Designing an antibody Fv against a Corynebacterium phosphopantetheine-binding protein

An aspartate sits on a helix just one turn from a pair of methionines, placing a negative charge beside an oily patch. It marks the site addressed here on a phosphopantetheine-binding protein from Corynebacterium. None of the antibodies below has been made or assayed, and all structures and binding effects are predictions.

Target sequence: MTAQRDRVAEFVCEILYIDDEDLIDGDDTDLREFGLDSVRFMMLLDALELTGEEGVVQRIFAVPTIRTLVEETCRR

Starting design: VH: QVQLQQSRAELARPGASVKMSCKASGYISTFARIQWVKQRPGQALEWIGYIYPSDGDTKNNQKFKDKATLTADKSSSTAYMQLSSLTSDDSAVYYCARQSPLSDYWGQGTTLTVSS VL: DIVLTQSPAILSVTPGDSVSLSCRASQSVMQVLHWYQQRSHESPRLLITYTTLRFSGIPSRFSGNGSGTDFTLNINSVETEDFGMYFCQQSFNGPITFGGGTKLEIK

Predicted complex (target, then binder):
């Protein structure tokens, strides 16, 4: 979990062009605040190997945070 | 800025095993994953699998699960691939590539020739 | 496994011609399709990612379009350095798979 969280955070930071200091609410930071558009969202899902998973898009869009992304990688 | 240096060409006999390497140099995240792909001359690439060198976590293409074993040494930033029970079908160029969402780094390839 | 079928297998052109290369997926990959170039004796390099996004440093004569199952790589005004192999690749679902390639050669 800790290694997976750090991995997810790195992909998020790379794709959104941010660093850890930008995550003011930590893993609960709303990623839409950093220009998360549909293409960037697809990049995140692809990097995390979530693109083929049913229902995952809806669950992540509801709460677009590192915590939600980590939870979805663990569910699959 | 990142470079992936692969080990030298290998010549092997059928039934043997070989272990090739892919060393990352330059500034590289410890959370990057290293992909391995196979290409016979003039043929398409085949994805073998990947490894996260930071913790050794792997994912393998089912086609290669009994053929290729992926390992890594994070202290030297080196990924390894061992190919076992070699046959002539294993003769190919093998590439490593560093995958991240916005990066495209490839090694130069390691040529393996399996001949009797 | 998702099969990517590229056509034509060989495309013979004169520098200055404009060309389109086709990649067809056996099932939808949405927009998660990438194009690579491989010159003779070189490693592959990424040209277009996520169907339309030109990778850093790639000349504007390269462009991509499509979605779902049908994808196109366009090269406007082919230059001598463009000859070589072109592969599509998907990472949408299952194991990563590549197309069989299109060889772009001088006429």
């Amino acid at each position: 979990m800790t290694a997976q969280r750090d991995r997810v955070a790195e992909f998020v930071c790379e794709i959104l062009y941010i660093d850890d200091e930008d995550l003011i609410d930590g893993d609960d930071t709303d990623l839409r605040e950093f220009g998360l558009d549909s293409v960037r969202f697809m990049m995140l899902l692809d990097a995390l190997e979530l693109t083929g998973e049913e229902g995952v898009v809806q669950r992540i869009f509801a709460v677009p945070t590192i915590r939600t992304l980590v939870e979805e990688t663990c569910r699959r | 800025q990142v470079q992936l240096q692969q080990s030298r060409a290998e010549l092997a006999r059928p039934g043997a095993s070989v272990k090739m390497s892919c060393k990352a140099s330059g500034y590289i995240s410890t959370f990057a994953r290293i992909q391995w792909v196979k290409q016979r001359p003039g043929q398409a690439l085949e994805w073998i699998g990947y490894i996260y060198p930071s913790d050794g976590d792997t994912k393998n293409n089912q086609k290669f699960k009994d053929k290729a074993t992926l390992t890594a040494d994070k202290s030297s930033s080196t990924a390894y691939m061992q190919l076992s029970s070699l046959t002539s079908d294993d003769s190919a160029v093998y590439y490593c590539a560093r995958q991240s969402p916005l990066s495209d780094y490839w090694g130069q390839g390691t040529t393996l020739t399996v001949s009797s | 496994d998702i099969v990517l079928t590229q056509s034509p297998a060989i495309l013979s052109v004169t520098p200055g011609d404009s060309v389109s290369l086709s990649c067809r997926a056996s099932q939808s990959v949405m927009q998660v399709l990438h194009w690579y170039q491989q010159r003779s004796h070189e490693s592959p390099r990424l040209l277009i990612t996520y169907t339309t996004l030109r990778f850093s440093g790639i000349p504007s004569r390269f462009s991509g379009n499509g979605s779902g199952t049908d994808f196109t790589l366009n090269i406007n005004s082919v230059e001598t350095e463009d000859f070589g192999m072109y592969f599509c690749q998907q990472s949408f679902n299952g194991p990563i798979t590549f197309g069989g390639g299109t060889k772009l050669e001088i006429k």

Numbering runs sequentially along each chain. Antibody residues are labeled heavy or light, and unlabeled residues belong to the target. Each variant is built on, and compared with, the current lead, which is initially the starting design.

1. The first variant combines heavy F31Y, heavy R33N and light M30L. Heavy Phe31 rests against Arg7 and Glu10, heavy Arg33 bonds to the Ala47 backbone and pairs with Glu49, and light Met30 touches Met42. The variant shows poorer predicted binding. No reliable complex emerges, so blame is hard to assign, although asparagine is too short and neutral to reproduce arginine's salt bridge.

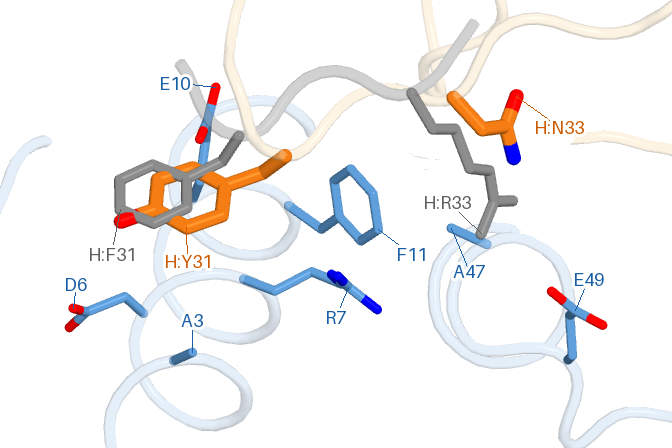
Heavy F31Y and R33N near Arg7, Glu10, Ala47 and Glu49, with old side chains gray, new ones orange and target residues blue. These views use one predicted model apiece and draw its polar contacts as dashes; some don't hold up in repeat predictions, and the text doesn't count them.

2. Heavy S54P, heavy L102D and light Y50K come next. Heavy Ser54 grazes Arg7, heavy Leu102 lies against Glu14 and Tyr17, and light Tyr50 contacts Met43 while hydrogen bonding to Asp46. The predicted effect on binding is strongly detrimental. The model finds no dependable placement. The new aspartate may repel Glu14, and lysine probably covers Met43 less well than a ring does.

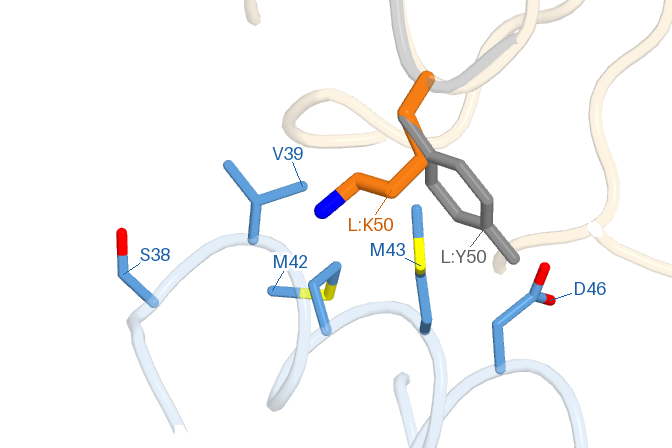
Light Y50K, overlaid on the earlier pose, near Met42, Met43 and Asp46.

3. Heavy R33Q and Y50F alter two partners of Glu49, while light V32L enlarges a residue touching Met42 and Asp46. The model reports greatly impaired binding, with no trustworthy pose. Removing both a positive charge and a hydroxyl plausibly leaves Glu49 short of polar partners, and the leucine may also crowd the helix.

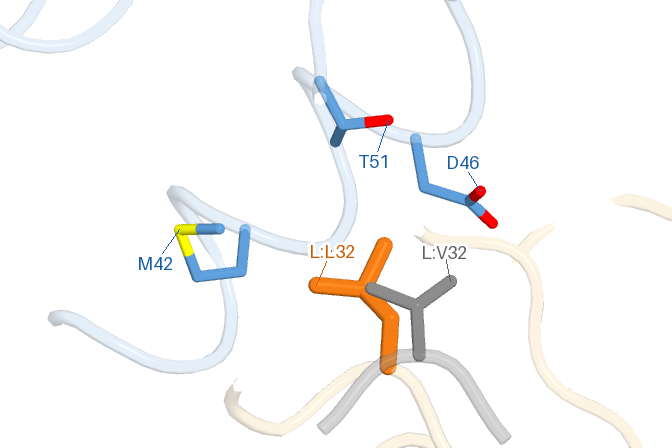
Light V32L beside Met42, Asp46 and Thr51.

4. Heavy Y52D replaces a ring lying against Arg7, and heavy P101F replaces a proline nestled against Phe11 and Ile15. As modeled, the pair appears to impair binding severely. Docking becomes uncertain. Phenylalanine may be too bulky for the proline's niche, and aspartate, although opposite in charge to Arg7, lacks tyrosine's broad face.

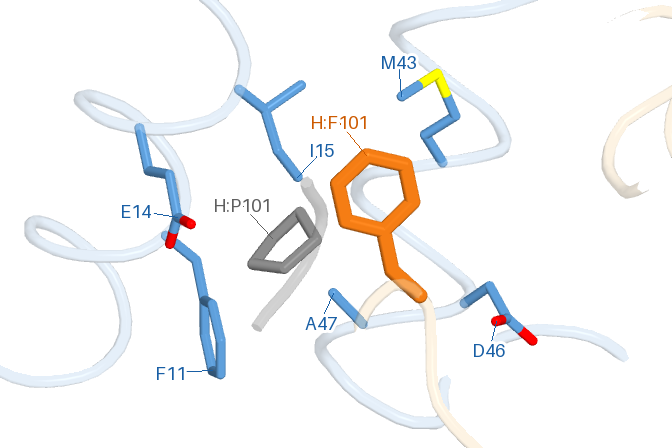
Heavy P101F among Phe11, Ile15, Met43 and Ala47.

5. Heavy F31Y returns, at the contact with Arg7 and Glu10, alongside heavy S100T and light S91T, whose serines hydrogen bond to Glu14 and Asp46 respectively. This variant shows better predicted binding and becomes the current lead. Heavy Tyr31 adds a hydrogen bond to Asp6. Both threonines retain the serines' bonds, and heavy Thr100 also presses against Phe11 and Glu14. Light Tyr50 reaches Met42 as light Met30 lets go. Adding a little surface while preserving hydroxyls probably helps, though no single swap can be credited.

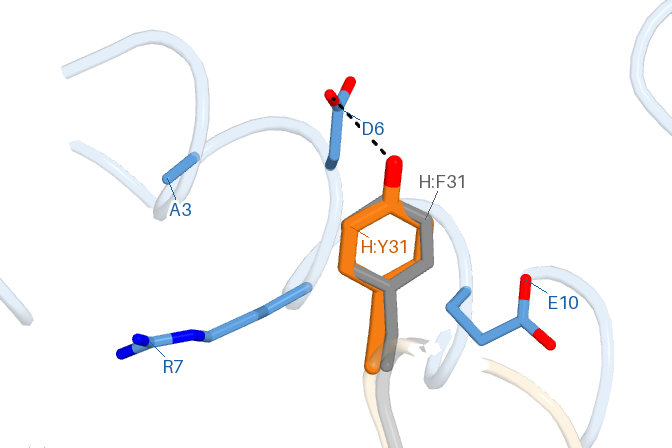
Heavy F31Y beside Asp6, Arg7 and Glu10.

6. Heavy A32G, light T51A and light G94L change residues with no steady hold on the target. Their computed effect on binding is detrimental. Heavy Gly32 only brushes Glu49, but the antibody shifts, breaking the links from heavy Tyr31 to Asp6, heavy Arg33 to Ala47 and heavy Asp57 to Arg7. These positions may act indirectly through loop shape.

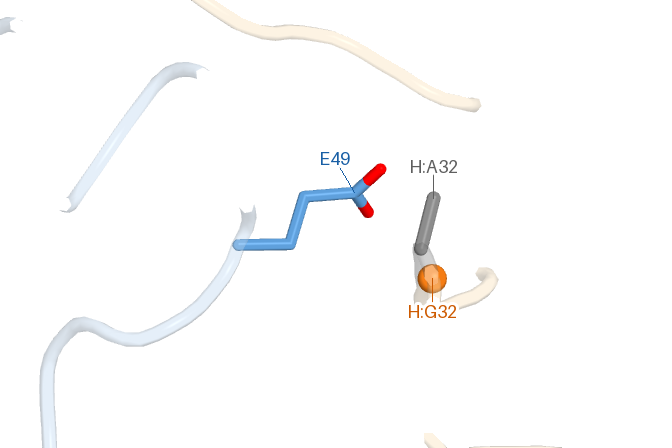
Heavy A32G near Glu49, with the old antibody overlaid on the new pose.

7. Light Y50F, T91K and F92Q are tried together. Light Tyr50 and light Thr91 both hydrogen bond to Asp46, and light Phe92 lies against Thr51, bonding to it through its backbone. The prediction is greatly impaired binding, and no credible complex forms. Both hydroxyls serving Asp46 are gone, and a long lysine probably cannot substitute in a space that suits serine or threonine.

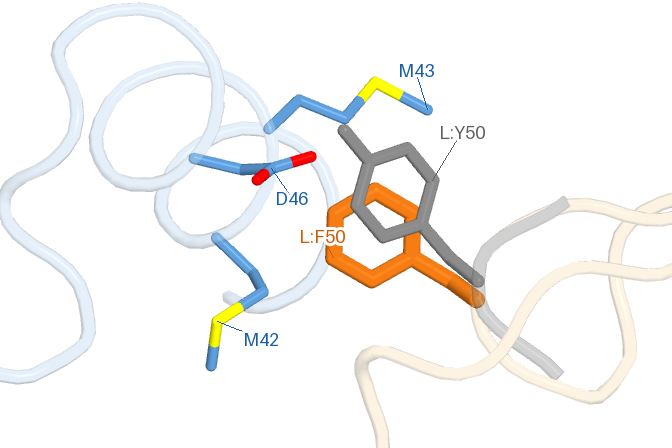
Light Y50F, overlaid on the earlier pose, near Met42, Met43 and Asp46.

8. Heavy Y50F, heavy T100V and light F92P alter the hydrogen-bond partners of Glu49, Glu14 and Thr51, respectively. In the model, these swaps appear to impair binding. All three original bonds vanish, as does the heavy Asp57 salt bridge, although heavy Tyr52 picks up Glu49 and the valine still touches Phe11. Phenylalanine and valine lack hydroxyls and proline lacks a backbone NH, so similar shape seems insufficient here.

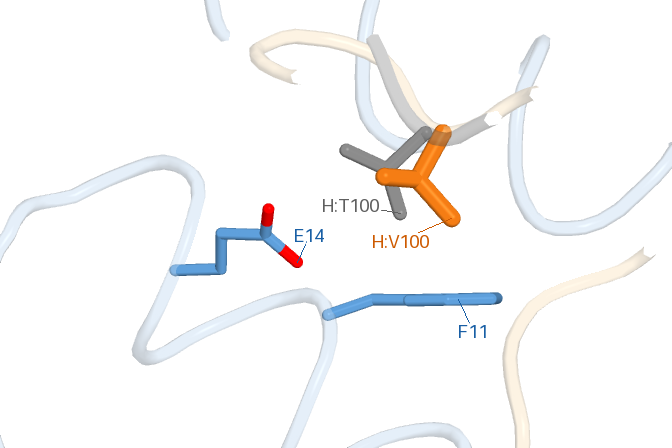
Heavy T100V beside Phe11 and Glu14.

9. Heavy Y52E, heavy P101R and light F92E introduce charges. The original residues touch, in turn, Arg7, a nonpolar patch of Ile15, Met43 and Ala47, and Thr51. The variant shows far poorer predicted binding and has no settled pose. Burying arginine in that patch is probably costly, as is trading two rings for acids against an already acidic surface.

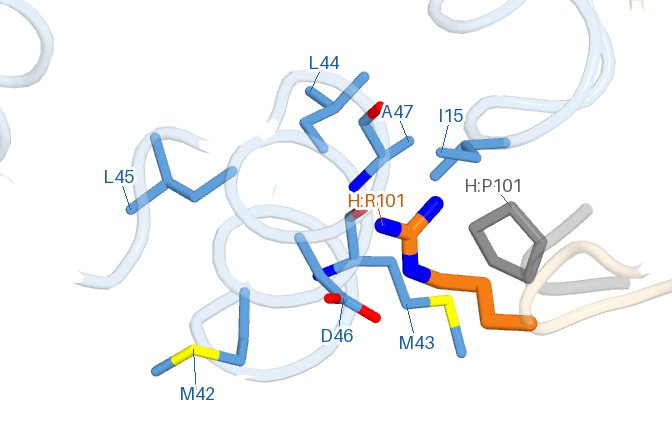
Heavy P101R, overlaid on the earlier pose, near Ile15, Met43 and Ala47.

10. The next swaps are heavy R33K, heavy D104E and light N93Q. Heavy Arg33 bonds to the Ala47 backbone, light Asn93 touches Gly52, and heavy Asp104 has no lasting contact. The predicted effect is favorable, making this the current lead. None of the new side chains holds the target steadily. Elsewhere, heavy Tyr52 gains Phe11, heavy Pro101 meets Glu14, and the heavy Leu102 backbone bonds to Glu14. Meanwhile heavy Ser29 loses its bond to Glu10, heavy Tyr31 its bond to Asp6, and heavy Thr100 its contact with Phe11. This mixed exchange does not clearly explain the gain.

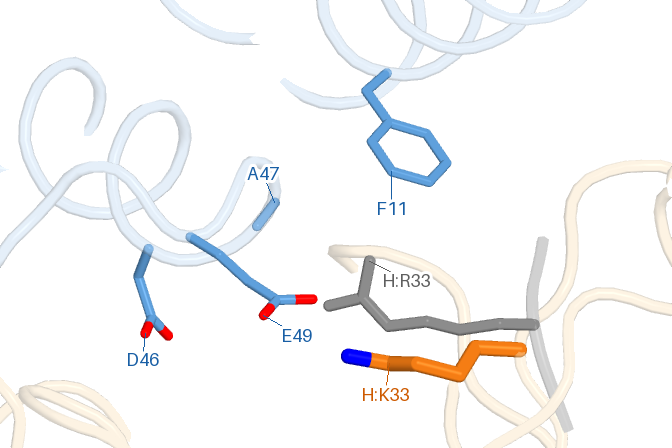
Heavy R33K near Ala47 and Glu49.

11. Heavy Y31R, Y52D and D57E all alter neighbors of Arg7. Heavy Tyr31 also touches Asp6 and Glu10, heavy Tyr52 touches Phe11, and heavy Asp57 forms a salt bridge. The model indicates greatly impaired binding. The pose moves, the new arginine only skims Arg7, both new acids disengage, and heavy Asp55 loses its bridge too. Charge alone seems unable to hold Arg7 without the surrounding rings.

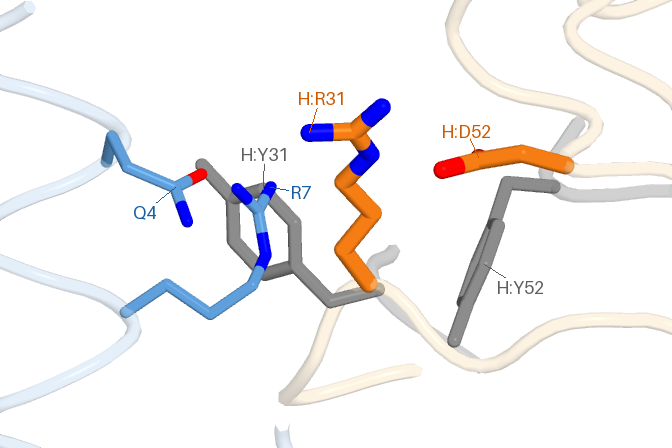
Heavy Y31R and Y52D near Gln4 and Arg7, with the old antibody overlaid on the new pose.

12. Light Q31I and I96V replace two residues that make no regular target contact. As modeled, they appear to enhance binding, and the variant becomes the current lead. Light Ile31 now settles against Val39 and Met42, while light Val96 stays out of contact. Covering this hydrophobic patch is the likeliest explanation, although the swaps are not tested separately.

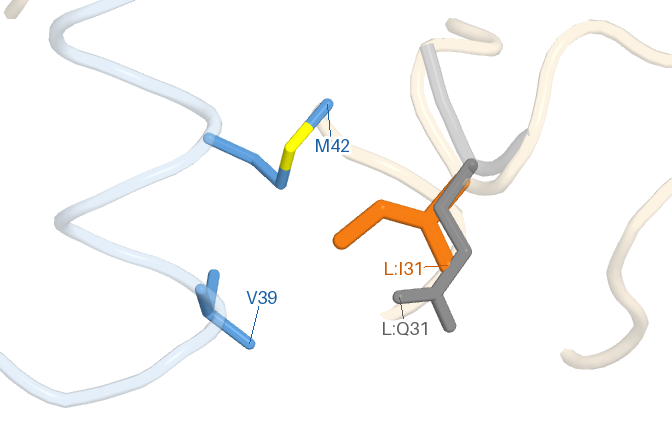
Light Q31I beside Val39 and Met42.

13. Heavy K33N and light T51A change noncontacting residues, and light L53I alters one that touches Val39. This variant shows poorer predicted binding. Light Ile53 still meets Val39 and the others remain disengaged, so contacts do not explain the decline. Heavy Asn33 and light Ala51 each appear in an earlier weakened variant, which is suggestive but not conclusive.

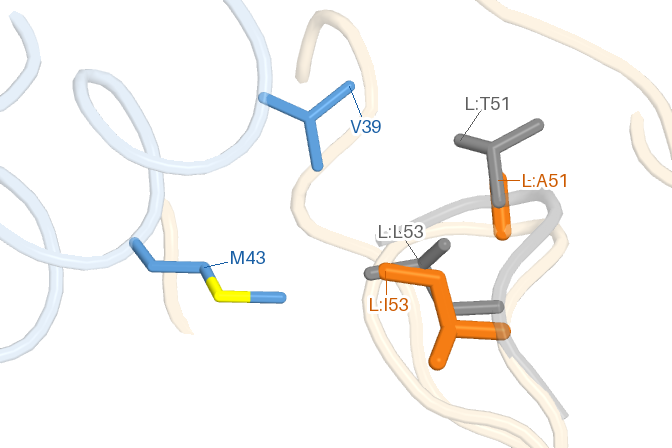
Light L53I and T51A near Val39 and Met43.

14. Heavy S29T, heavy Y50G and light F92L follow. Heavy Ser29 grazes Glu10, heavy Tyr50 covers and bonds to Glu49, and light Phe92 spans Thr51 and Gly52. The computed effect is strongly detrimental. The threonine meets Glu10 and the leucine keeps Thr51 but not Gly52, while glycine offers Glu49 nothing. Heavy Lys33 pairs with Glu49, yet heavy Tyr52 loses Phe11 and heavy Asp57 loses Arg7. Deleting the tyrosine side chain probably costs most, perhaps also unsettling its loop.

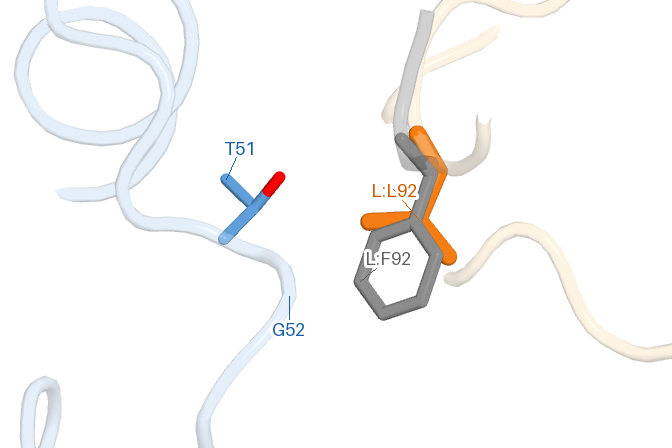
Light F92L beside Thr51 and Gly52.

15. Heavy Y50D, S54G and P101R replace the tyrosine at Glu49, the serine skimming Arg7, and the proline amid Phe11, Glu14, Ile15 and Ala47. The prediction is severely impaired binding, without a reliable pose. Aspartate would face Glu49 with a like charge, and arginine again seems a poor fit for the proline's niche.

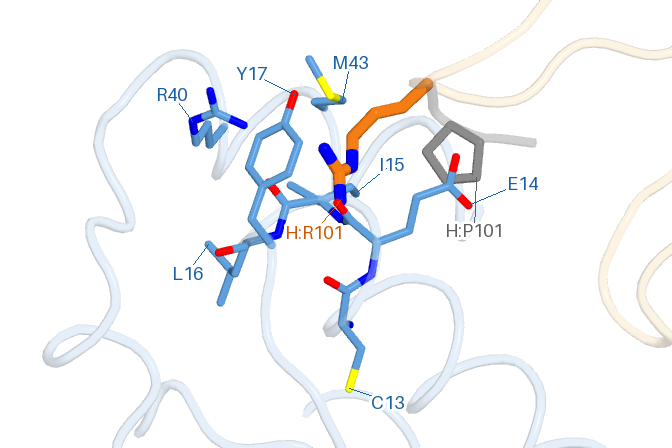
Heavy P101R, overlaid on the earlier pose, near Glu14, Ile15 and Met43.

16. Heavy I34F and light G94L change residues out of contact, while light M30I alters a neighbor of Met42. In the model, they appear to leave binding essentially unaffected, and the current lead stays. Light Ile30 makes only glancing contact with Met42, and heavy Lys59 loses its bridge to Glu49. Those interactions may be dispensable, or their loss may be offset.

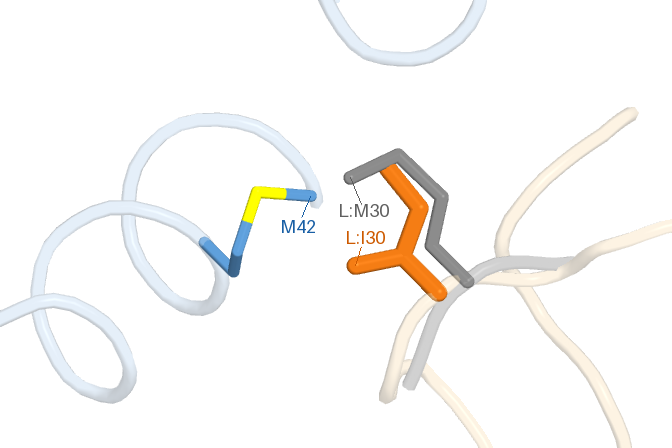
Light M30I beside Met42.

17. Heavy A32G, heavy Q99K and light T52S all replace residues without stable target contacts. The variant shows better predicted binding and becomes the current lead. The new residues also stay clear of the target, but heavy Tyr31 leaves Asp6 and Arg7 to lie against Phe11 and hydrogen bond to Glu14. The neighboring glycine may permit this move, although the same swap is present in the weaker variant 6, so any benefit depends on context.

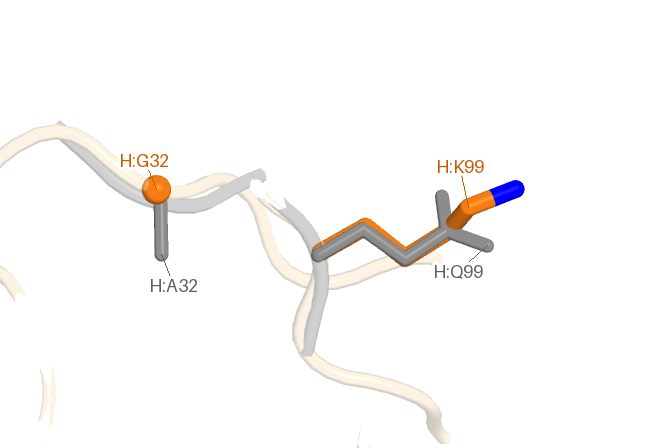
Heavy A32G and Q99K, with no target residue close enough to draw.

Variant 17 is the best design overall, with a confidently modeled interface and far better predicted binding than the start. It carries heavy F31Y, A32G, R33K, Q99K, S100T and D104E, and light Q31I, T52S, S91T, N93Q and I96V.

Final design: VH: QVQLQQSRAELARPGASVKMSCKASGYISTYGKIQWVKQRPGQALEWIGYIYPSDGDTKNNQKFKDKATLTADKSSSTAYMQLSSLTSDDSAVYYCARKTPLSEYWGQGTTLTVSS VL: DIVLTQSPAILSVTPGDSVSLSCRASQSVMIVLHWYQQRSHESPRLLITYTSLRFSGIPSRFSGNGSGTDFTLNINSVETEDFGMYFCQQTFQGPVTFGGGTKLEIK

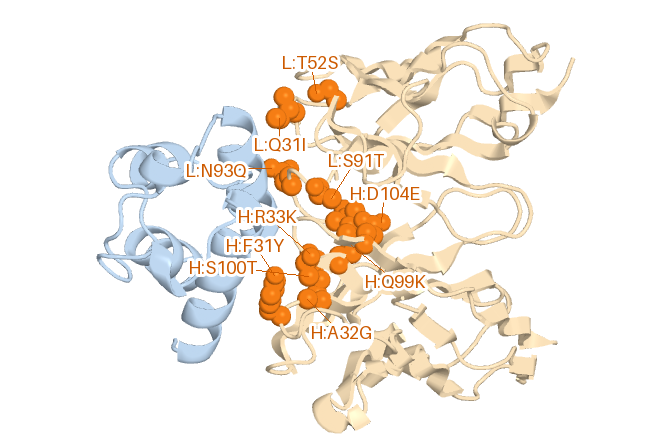
The final complex, with the target pale blue, the antibody pale orange and side chains that differ from the start as orange spheres.

For this target, the predictions favor meeting acidic residues with hydroxyl groups: light Tyr50 and Thr91 at Asp46, heavy Tyr31 and Thr100 at Glu14, and heavy Tyr50 at Glu49. Arg7 is best served by the ring of heavy Tyr52 together with heavy Asp55 and Asp57. Nonpolar surfaces call for fitted hydrophobic side chains, with compact heavy Pro101 at Phe11 and Ile15, heavy Leu102 at Tyr17, and light Ile31 at Val39 and Met42. Light Phe92 supplies a ring and a backbone hydrogen bond at Thr51.

The predictions disfavor removing those hydroxyls, replacing interface rings with charged residues, putting bulk at heavy position 101, and placing acids opposite Glu14 or Glu49. Because every variant combines swaps, these preferences are inferences from patterns, and even residues that never touch the target can alter the modeled fit.